# Mutations at a minibinder's interface with RepA

A glutamate stands among the leucines and isoleucines of a helical face of replication protein RepA from Thermococci, placing a negative charge in an otherwise largely hydrophobic surface. This face and the adjoining strands and loops form the site for a 76-residue minibinder. All structures and binding outcomes described here are computed predictions, not measurements.

Target sequence, possibly a single domain of RepA: MEEVPQIRRRRPAVEKKIAEITPEDVRVSLVGKVVKVDKIDYIFWLDDGTGVIAIECEENILPKIGQTVRVIGRVIRNEKVHIYGEVVQDFSNVNLDYLEEIQELEKKILPKLENALVWWLE

Starting binder: NVIKKKLEAINDDKDAEEIQKKIEEYLKKPLSKEDIKNLAAIVRILSRFAEISEKSIIETLKLQKEVYEKVKNLDQ

In silico complex, binder last:
């Protein structure tokens, strides 16, 4: 039986490493360090240790070189894959080692969660 | 059903805080295996919403750690 909770109705972003982005991804959530900024075209480059990707954004959310950010945005596939950044959040206060620990733990427990959301405790 | 509807309709930090609070309430009670798995699925979905603030993200990370550890330990 196929369940289809419309959990993705608003198309929540998928957490990815840059190297893991696939043609099937529509909206992604990336965390990394800003390594280059173009203030004329409002583009910055995010490095998450697995790759570097260009993020196109609006003027008012352009980050600074060296800043750690979470970028949530749409995957744009032309000649090169880049991101249109809908949200650029300062992650300076987020413990990135802790975040990575949680992400690794999530990968380990994820197989145990299959179909877990079907029935919520009421 | 209620939590599922709230997850589908999350718009801002207030919606996220309501879900976080409910998760915290459930964590104060004895929980079955299925409850723990459901909580983990819910908190994972919550962590992926674009409209939550850095504050809510940090709180969700704490909940993720607590719930995920419970899932890891279910079969020990």
């Amino acid at each position: 039986m196929e369940e289809v909770p419309q959990i993705r109705r608003r198309r929540p972003a998928v957490e990815k490493k840059i190297a893991e982005i696939t043609p099937e991804d529509v909206r992604v959530s990336l965390v990394g360090k800003v390594v280059k900024v173009d203030k004329i075209d409002y583009i910055f480059w995010l490095d998450d240790g697995t790759g570097v990707i260009a993020i196109e954004c609006e003027e008012n959310i352009l980050p600074k070189i060296g800043q750690t950010v979470r970028v949530i945005g749409r995957v744009i596939r032309n000649e090169k894959v880049h991101i249109y950044g809908e949200v650029v959040q300062d992650f300076s206060n987020v413990n990135l080692d802790y975040l990575e620990e949680i992400q690794e733990l999530e990968k380990k427990i994820l197989p145990k969660l299959e179909n877990a959301l079907v029935w919520w405790l009421e | 059903n209620v939590i599922k509807k709230k997850l589908e309709a999350i718009n801002d930090d207030k919606d996220a805080e309501e879900i976080q609070k409910k998760i915290e309430e459930y964590l104060k009670k004895p929980l079955s295996k299925e409850d723990i798995k459901n909580l983990a699925a819910i908190v994972r979905i919550l962590s992926r919403f674009a409209e939550i603030s850095e504050k809510s993200i940090i709180e969700t990370l704490k909940l993720q750690k607590e719930v995920y550890e419970k899932v890891k330990n279910l079969d020990q």

The glutamate is the target's Glu106. In the starting complex it forms salt bridges with Arg44 and Arg48 of binder helix 3 and a hydrogen bond with Tyr68 of binder helix 4. Helix 4 lies along the target's Leu99, Ile102, Leu105 and Ile109, and the loop preceding it meets the target's strands.

Each mutant is built from and compared with the baseline, the best design up to that point. Mutations and numbered helices always belong to the binder, and the residues they contact belong to the target.

## The end of helix 3 and the adjoining loop

F49R replaces a loop phenylalanine that rests against the target's Pro12. Per the model, binding moves upward relative to the starting design. Arg49 hydrogen-bonds through its backbone to the target's Arg70, while binder Ile3 and Asn38 gain contact with Val118. Because the new bond does not use the arginine side chain, the benefit may come from how the loop settles. F49R is carried forward in the baseline.

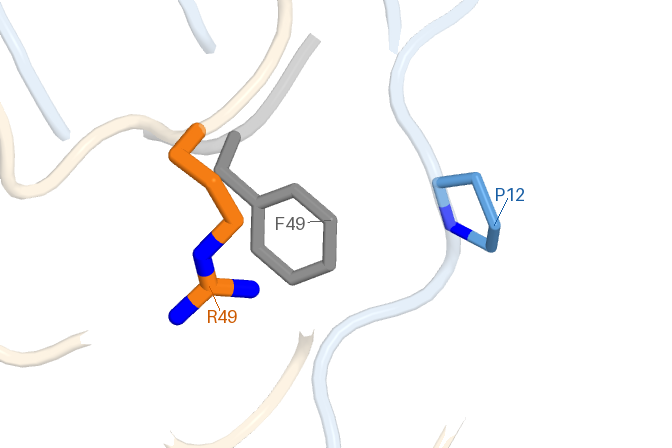
F49R near target Pro12, with the old side chain in gray, the new one in orange and the target in blue. Here and below, any dashes link polar atoms that lie close in one sampled model; the discussion ignores those that don't recur across predictions.

R48N removes the helix 3 arginine that forms salt bridges with the target's Glu15 and Glu106. Relative to the baseline, predicted binding deteriorates. Asn48 only grazes Glu15 and Arg70, and is probably too short to replace the lost ion pairs with other interactions.

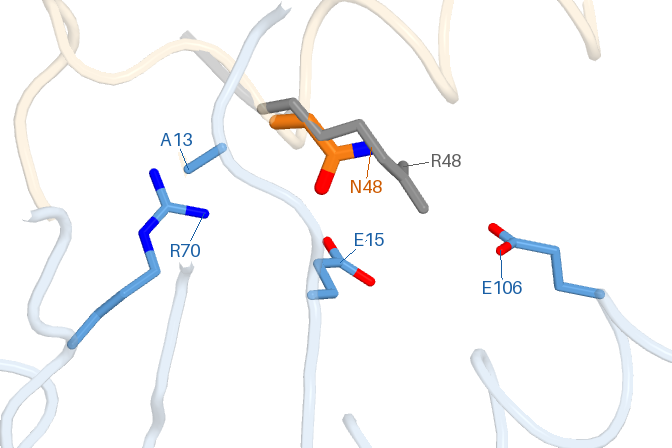
R48N with target Ala13, Glu15, Arg70 and Glu106.

## The target's helical face and C-terminal stretch

K22L and Q64M are made together. Lys22, in helix 2, touches the target's Leu121 and Glu122 and hydrogen-bonds to the Leu121 backbone, while Gln64, in helix 4, lies against Ile102. With this pair on the binder, computed binding is far down against the baseline. Met64 spreads over Ile102, Leu105, Glu106 and Ile109, but Leu22 has no lasting contact and the binder docks differently. The wider packing appears not to compensate, although the two effects cannot be separated.

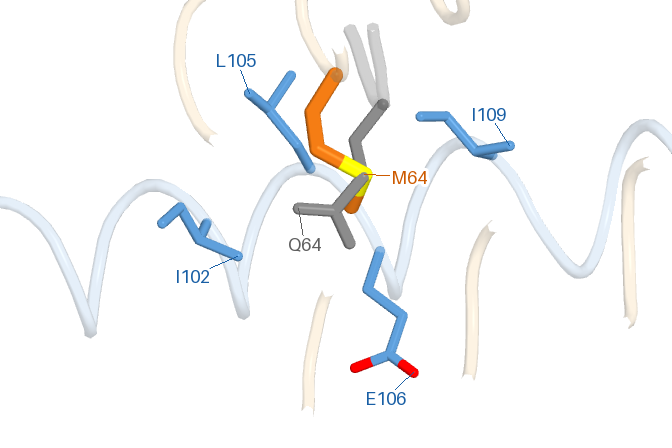
Q64M with target Ile102, Leu105, Glu106 and Ile109, the old binder superimposed on the new pose.

V71W enlarges a helix 4 valine that sits against the target's Ile109, Lys112 and Leu113. Modelled binding moves sharply downward from the baseline. Trp71 touches the same residues, while binder Lys37 loses Leu113 and binder Lys72 loses its backbone hydrogen bond to Lys112. The indole probably crowds a spot suited to a small side chain.

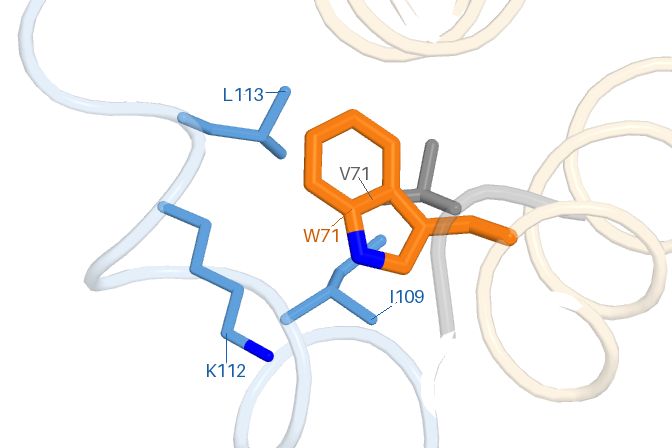
V71W with target Ile109, Lys112 and Leu113.

K72W alters the neighbouring lysine, which lies on the target's Leu105 and makes that backbone bond to Lys112. Relative to the baseline, predicted binding deteriorates greatly. Trp72 finds no stable partner, the binder shifts, and binder Ile3 and Asn38 leave Val118. The large, rigid ring may be unable to lie along Leu105 as the lysine does.

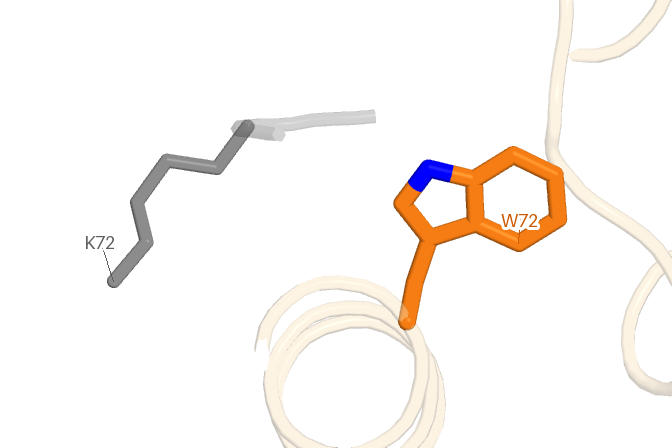
K72W with the old binder superimposed on the new pose and no target residue near enough to draw.

A41V and K65L change a helix 3 alanine touching the target's Val118 and a helix 4 lysine that packs against Tyr98 and Ile102 while pairing with Glu101. Predicted binding is far down against the baseline. No reliable arrangement of the complex emerges, so new contacts cannot be assigned. Loss of the salt bridge is a plausible cause, but Val41 may contribute.

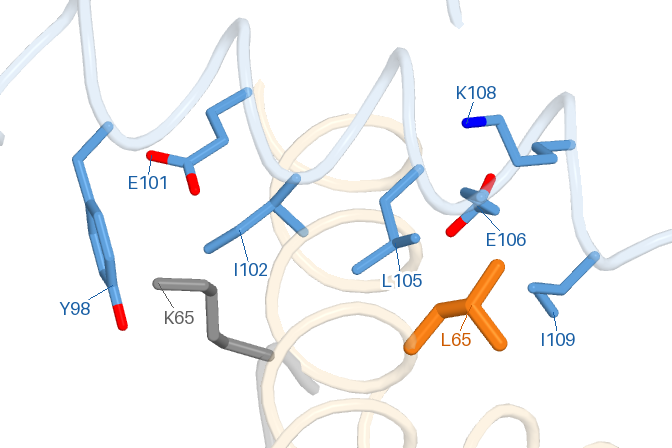
K65L superimposed on the baseline pose, with target residues including Tyr98, Glu101 and Ile102.

I19F and A41N replace a helix 2 isoleucine touching the target's Trp120 and the same alanine beside Val118. Per the model, binding moves downward from the baseline. Phe19 makes no persistent contact, while Asn41 meets Leu113 and Leu117 and hydrogen-bonds to the Leu113 backbone. Binder Arg44 also loses its salt bridge to Glu106. These losses may outweigh the new bond, though neither mutation can be singled out.

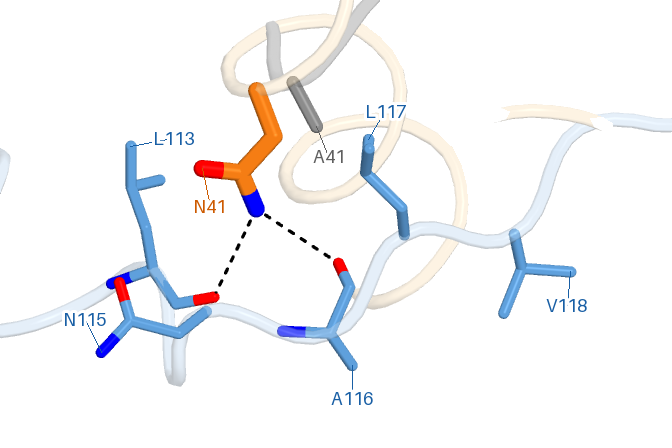
A41N with target Leu113, Asn115, Ala116, Leu117 and Val118.

A41Y and I52F put aromatic rings at that alanine and at a loop isoleucine whose backbone hydrogen-bonds to the target's Gln89. Predicted binding persists essentially unchanged, and neither mutation is kept. Tyr41 still touches Val118, and Phe52 retains the bond to Gln89. Both positions seem to have room for a ring but offer it no additional partner.

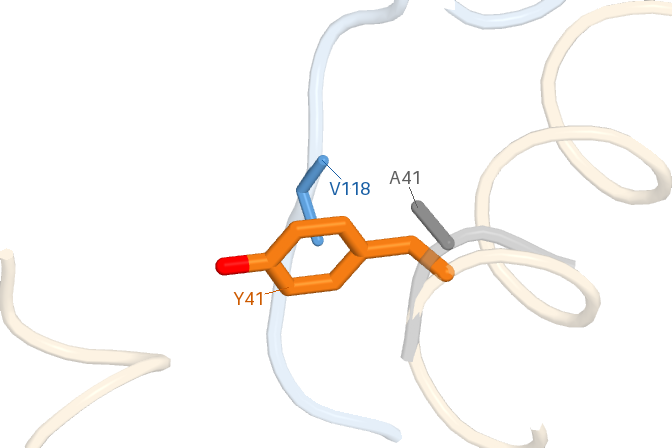
A41Y with target Val118.

## The polar margins of the site

E54I and K65R both fall in helix 4. Glu54 lies against the target's Phe91, Asn93 and Val94, close to the like-charged Asp90, and hydrogen-bonds to Ser92 and Asn93; Lys65 contacts Tyr98, Glu101 and Ile102. With these mutations, computed binding is far down against the baseline. Arg65 preserves the lysine's contacts, whereas Ile54 keeps only packing with Phe91 and Val94, and the binder shifts. The missing hydrogen bonds are the likelier cause, although this pair does not isolate them.

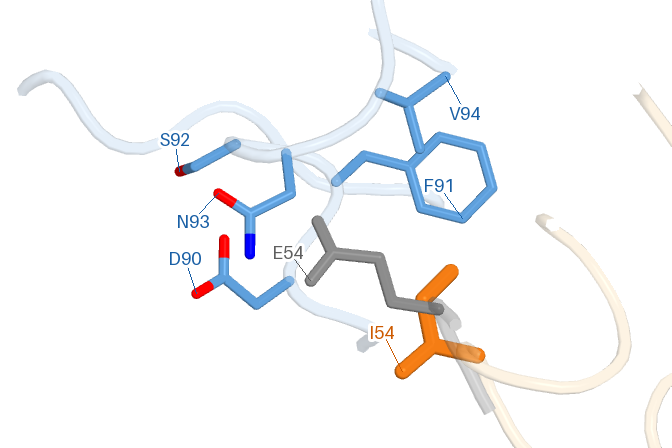
E54I with target Asp90, Phe91, Ser92, Asn93 and Val94.

K62H replaces a helix 4 lysine that only brushes the target's Tyr98. Modelled binding moves neither up nor down, and the baseline stands. His62 packs against Tyr98 and hydrogen-bonds to it. At this apparently peripheral position, the new bond may do little more than replace one made with water.

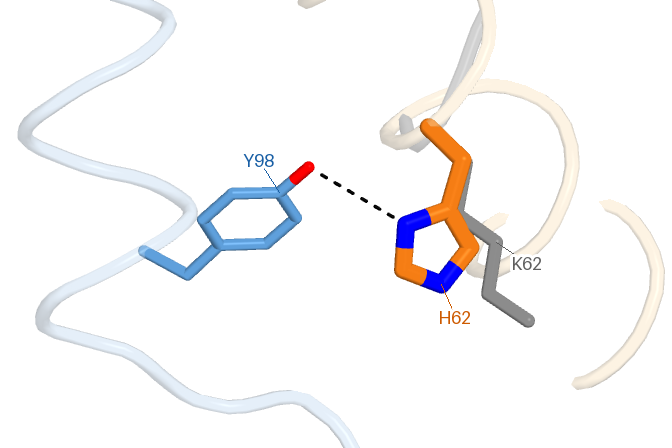
K62H with target Tyr98.

R48Q returns to the helix 3 arginine paired with the target's Glu15 and Glu106. Relative to the baseline, predicted binding stays about the same, so the mutant is not adopted. Gln48 lies against Pro12, Ala13 and Ile72 and hydrogen-bonds to the Ala13 backbone as the binder shifts. One methylene longer than asparagine, glutamine seems to reach enough new partners to offset the lost salt bridges.

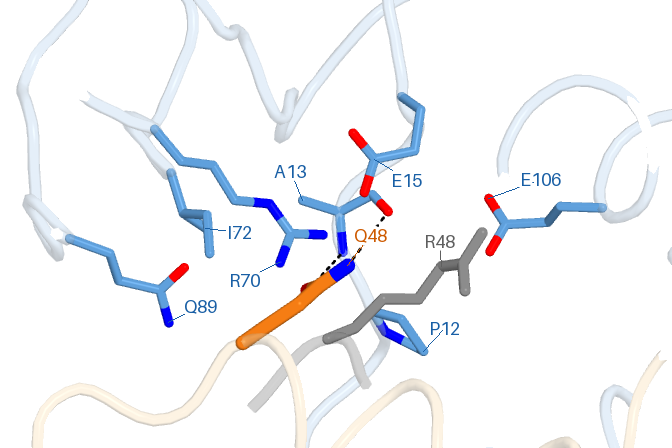
R48Q with target residues including Pro12, Ala13, Glu15, Ile72 and Glu106.

E34Q and K65Y alter a helix 3 glutamate resting on the target's Trp119 and the lysine paired with Glu101. Computed binding is far down against the baseline. Gln34 has no consistent contact, and Tyr65 packs against Tyr98, Glu101 and Ile102 without a salt bridge. The result fits a need for positive charge at position 65, but the lost Trp119 contact could also matter.

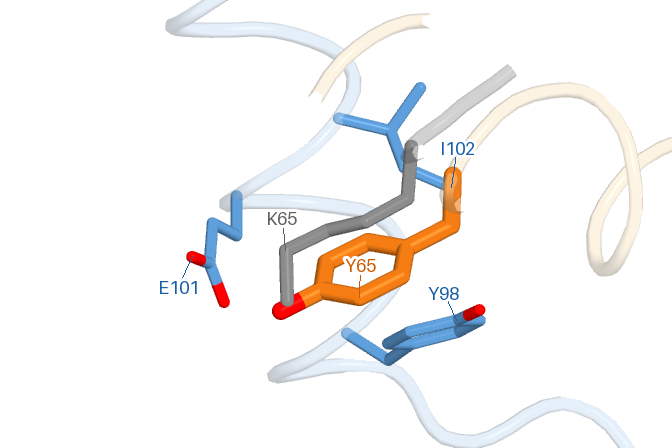
K65Y with target Tyr98, Glu101 and Ile102.

R48Q and E54Q together neutralize the arginine facing the target's Glu15 and Glu106 and the glutamate that bonds to Ser92 and Asn93 near Asp90. Per the model, binding moves upward from the baseline. Gln48 makes the contacts it makes alone, while Gln54 packs against Asp90 and Asn93 and keeps the hydrogen bonds to the Ser92 and Asn93 backbone. The binder shifts, bringing its Lys4 and Ile42 onto Trp119. Since R48Q alone is neutral, the gain points to E54Q, at least alongside Gln48. The amide probably relieves repulsion from Asp90 while still holding the target's loop. Both mutations join F49R in the baseline.

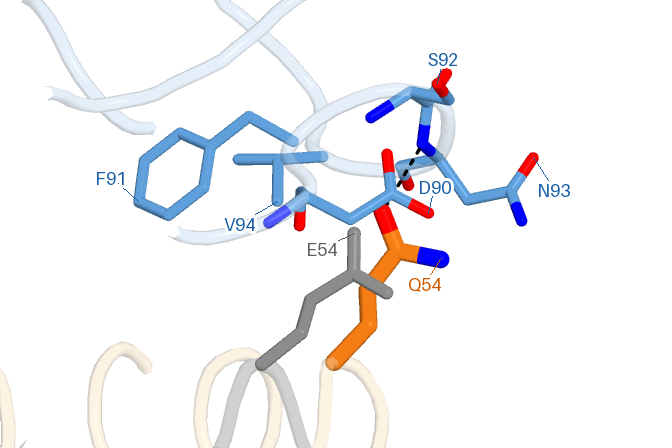
E54Q with target Asp90, Phe91, Ser92, Asn93 and Val94.

Q54I exchanges that glutamine, with its contacts to the target's Asp90, Ser92 and Asn93, for a branched hydrophobic residue. Relative to the new baseline, predicted binding deteriorates severely. Ile54 touches Phe91 and Val94, but its side chain cannot hydrogen-bond. Both residues are uncharged, which suggests that avoiding repulsion is not enough and that the bonds to the target's backbone matter.

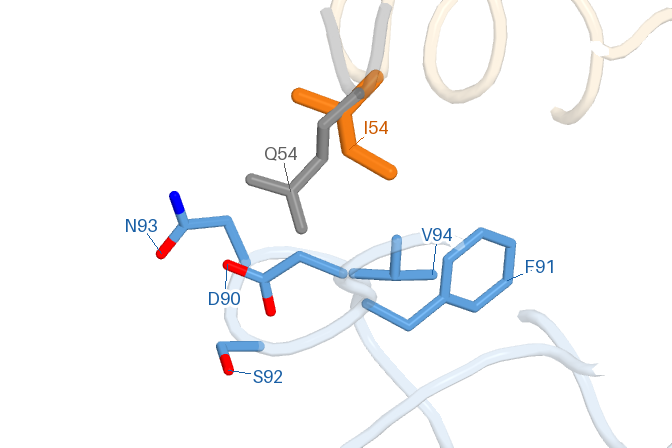
Q54I with target Asp90, Phe91, Ser92, Asn93 and Val94.

## Around the target's Glu106

Y68F removes the hydroxyl from a helix 4 tyrosine that lies across the target's Ile102, Leu105, Glu106 and Ile109 and hydrogen-bonds to Glu106. Computed binding is down against the baseline. Phe68 keeps the packing, but its bond to Glu106 is gone, as is the one from binder Gln64. A carboxylate in hydrophobic surroundings is costly to cover without a polar partner, which likely explains the hydroxyl's value.

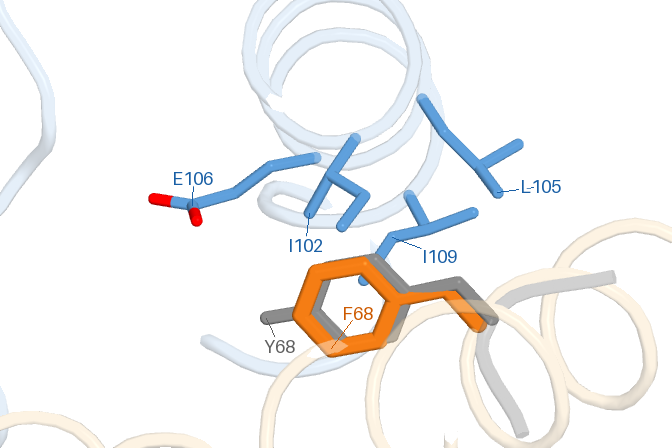
Y68F with target Ile102, Leu105, Glu106 and Ile109.

Y68R puts a positive charge in place of the same tyrosine, opposite Glu106 and its hydrophobic neighbours. Modelled binding moves steeply downward from the baseline. The binder cannot be placed with confidence, so its contacts are unknown. Comparison with Y68F suggests that the ring's packing is important and that a potential salt bridge cannot replace it.

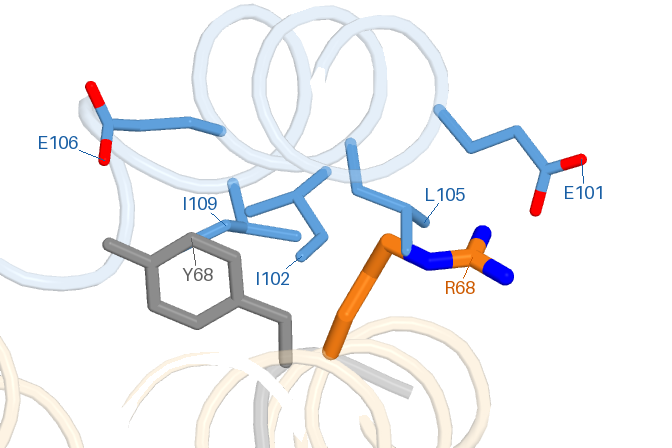
Y68R superimposed on the baseline pose, with target Glu101, Ile102, Leu105, Glu106 and Ile109.

## The binder's loops and helices 3 and 4

N11E and A50G affect two loop residues: Asn11, which has no regular target contact, and Ala50, which rests on Val87. Relative to the baseline, predicted binding deteriorates greatly. Glu11 also lacks a partner, Gly50 scarcely reaches Val87, and the binder shifts, breaking the bonds from its Gln54 to Ser92 and Asn93. Glycine may loosen the loop that positions helix 4, though an effect of Glu11 is not excluded.

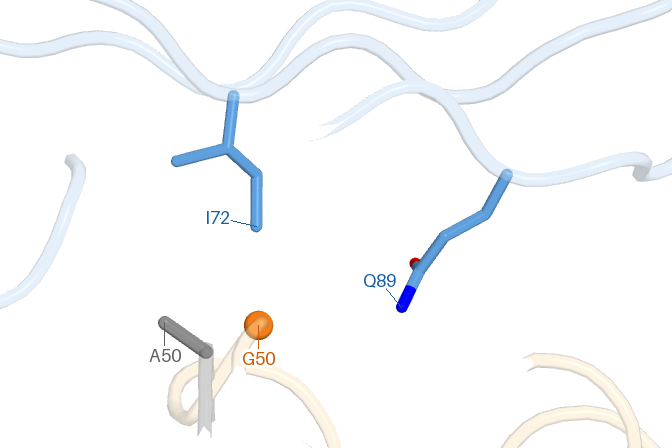
A50G with target Ile72 and Gln89, the old binder superimposed on the new pose.

R44W and K72Y replace two basic residues. Arg44, in helix 3, touches the target's Pro12 and Leu110, bonds to the Ala13 backbone and pairs with Glu106; Lys72, in helix 4, lies on Leu105. Computed binding is flat against the baseline, and neither mutation is kept. Trp44 covers Pro12, Glu106, Leu110, Leu113, Glu114 and Leu117, while Tyr72 meets Leu105, Lys108 and Ile109. Added packing may balance the lost polar interactions, or the mutations may offset each other.

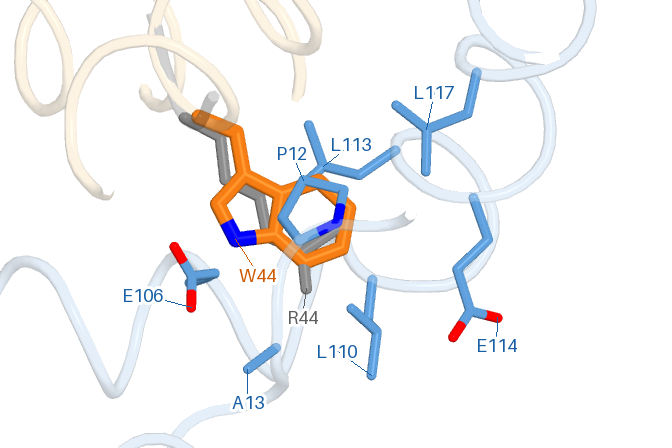
R44W with target residues including Pro12, Glu106, Leu110, Leu113 and Leu117.

A40Q and K65L change a helix 3 alanine set against the target's Leu113 and the helix 4 lysine that contacts Tyr98, Glu101 and Ile102. Per the model, binding moves far downward from the baseline. No dependable pose is obtained, as with the other mutant containing K65L. The shared loss of the Glu101 salt bridge is the simplest inference, although Gln40 could also crowd Leu113.

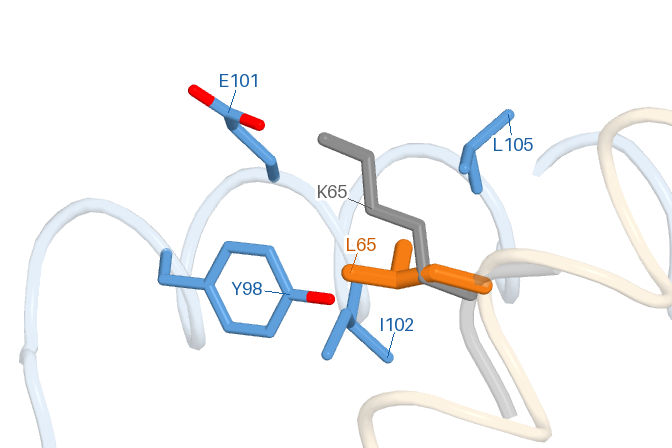
K65L superimposed on the baseline pose, with target Tyr98, Glu101, Ile102 and Leu105.

## The whole interface

The best design carries F49R, R48Q and E54Q. It is predicted to bind far better than the starting design, and its interface is modelled with confidence.

Final binder: NVIKKKLEAINDDKDAEEIQKKIEEYLKKPLSKEDIKNLAAIVRILSQRAEISQKSIIETLKLQKEVYEKVKNLDQ

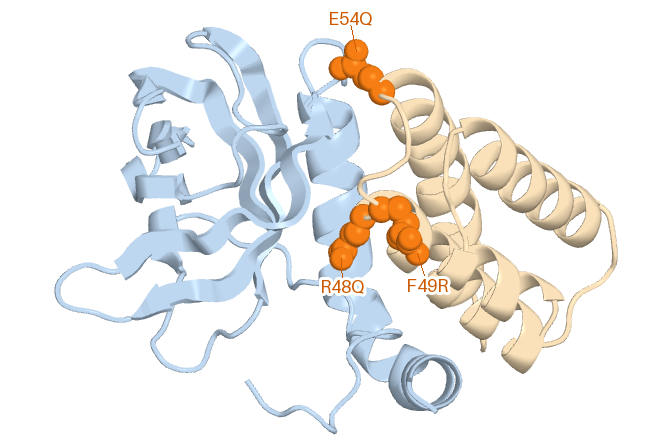
The final complex, with the target in pale blue, the binder in pale orange and the side chains changed by R48Q, F49R and E54Q as orange spheres.

The predictions favor a binder that covers RepA's hydrophobic helical face while supplying partners for its polar groups. On helix 4, this means tyrosine at 68, combining a ring with a hydroxyl for the target's Glu106, and a compact valine at 71. Glutamine is preferred at 54, where it bonds to the target's backbone without repelling Asp90. Lysine at 65, opposite Glu101, appears worth keeping, although every replacement there comes with a second mutation.

In helix 3 and the following loop, the predictions favor glutamine or arginine over asparagine at 48, arginine over phenylalanine at 49 and, less certainly, alanine over glycine at 50. They argue against isoleucine at 54, phenylalanine or arginine at 68, and tryptophan at 71 or 72. Extra contacts alone, as made by His62 or by Trp44 with Tyr72, bring no predicted gain.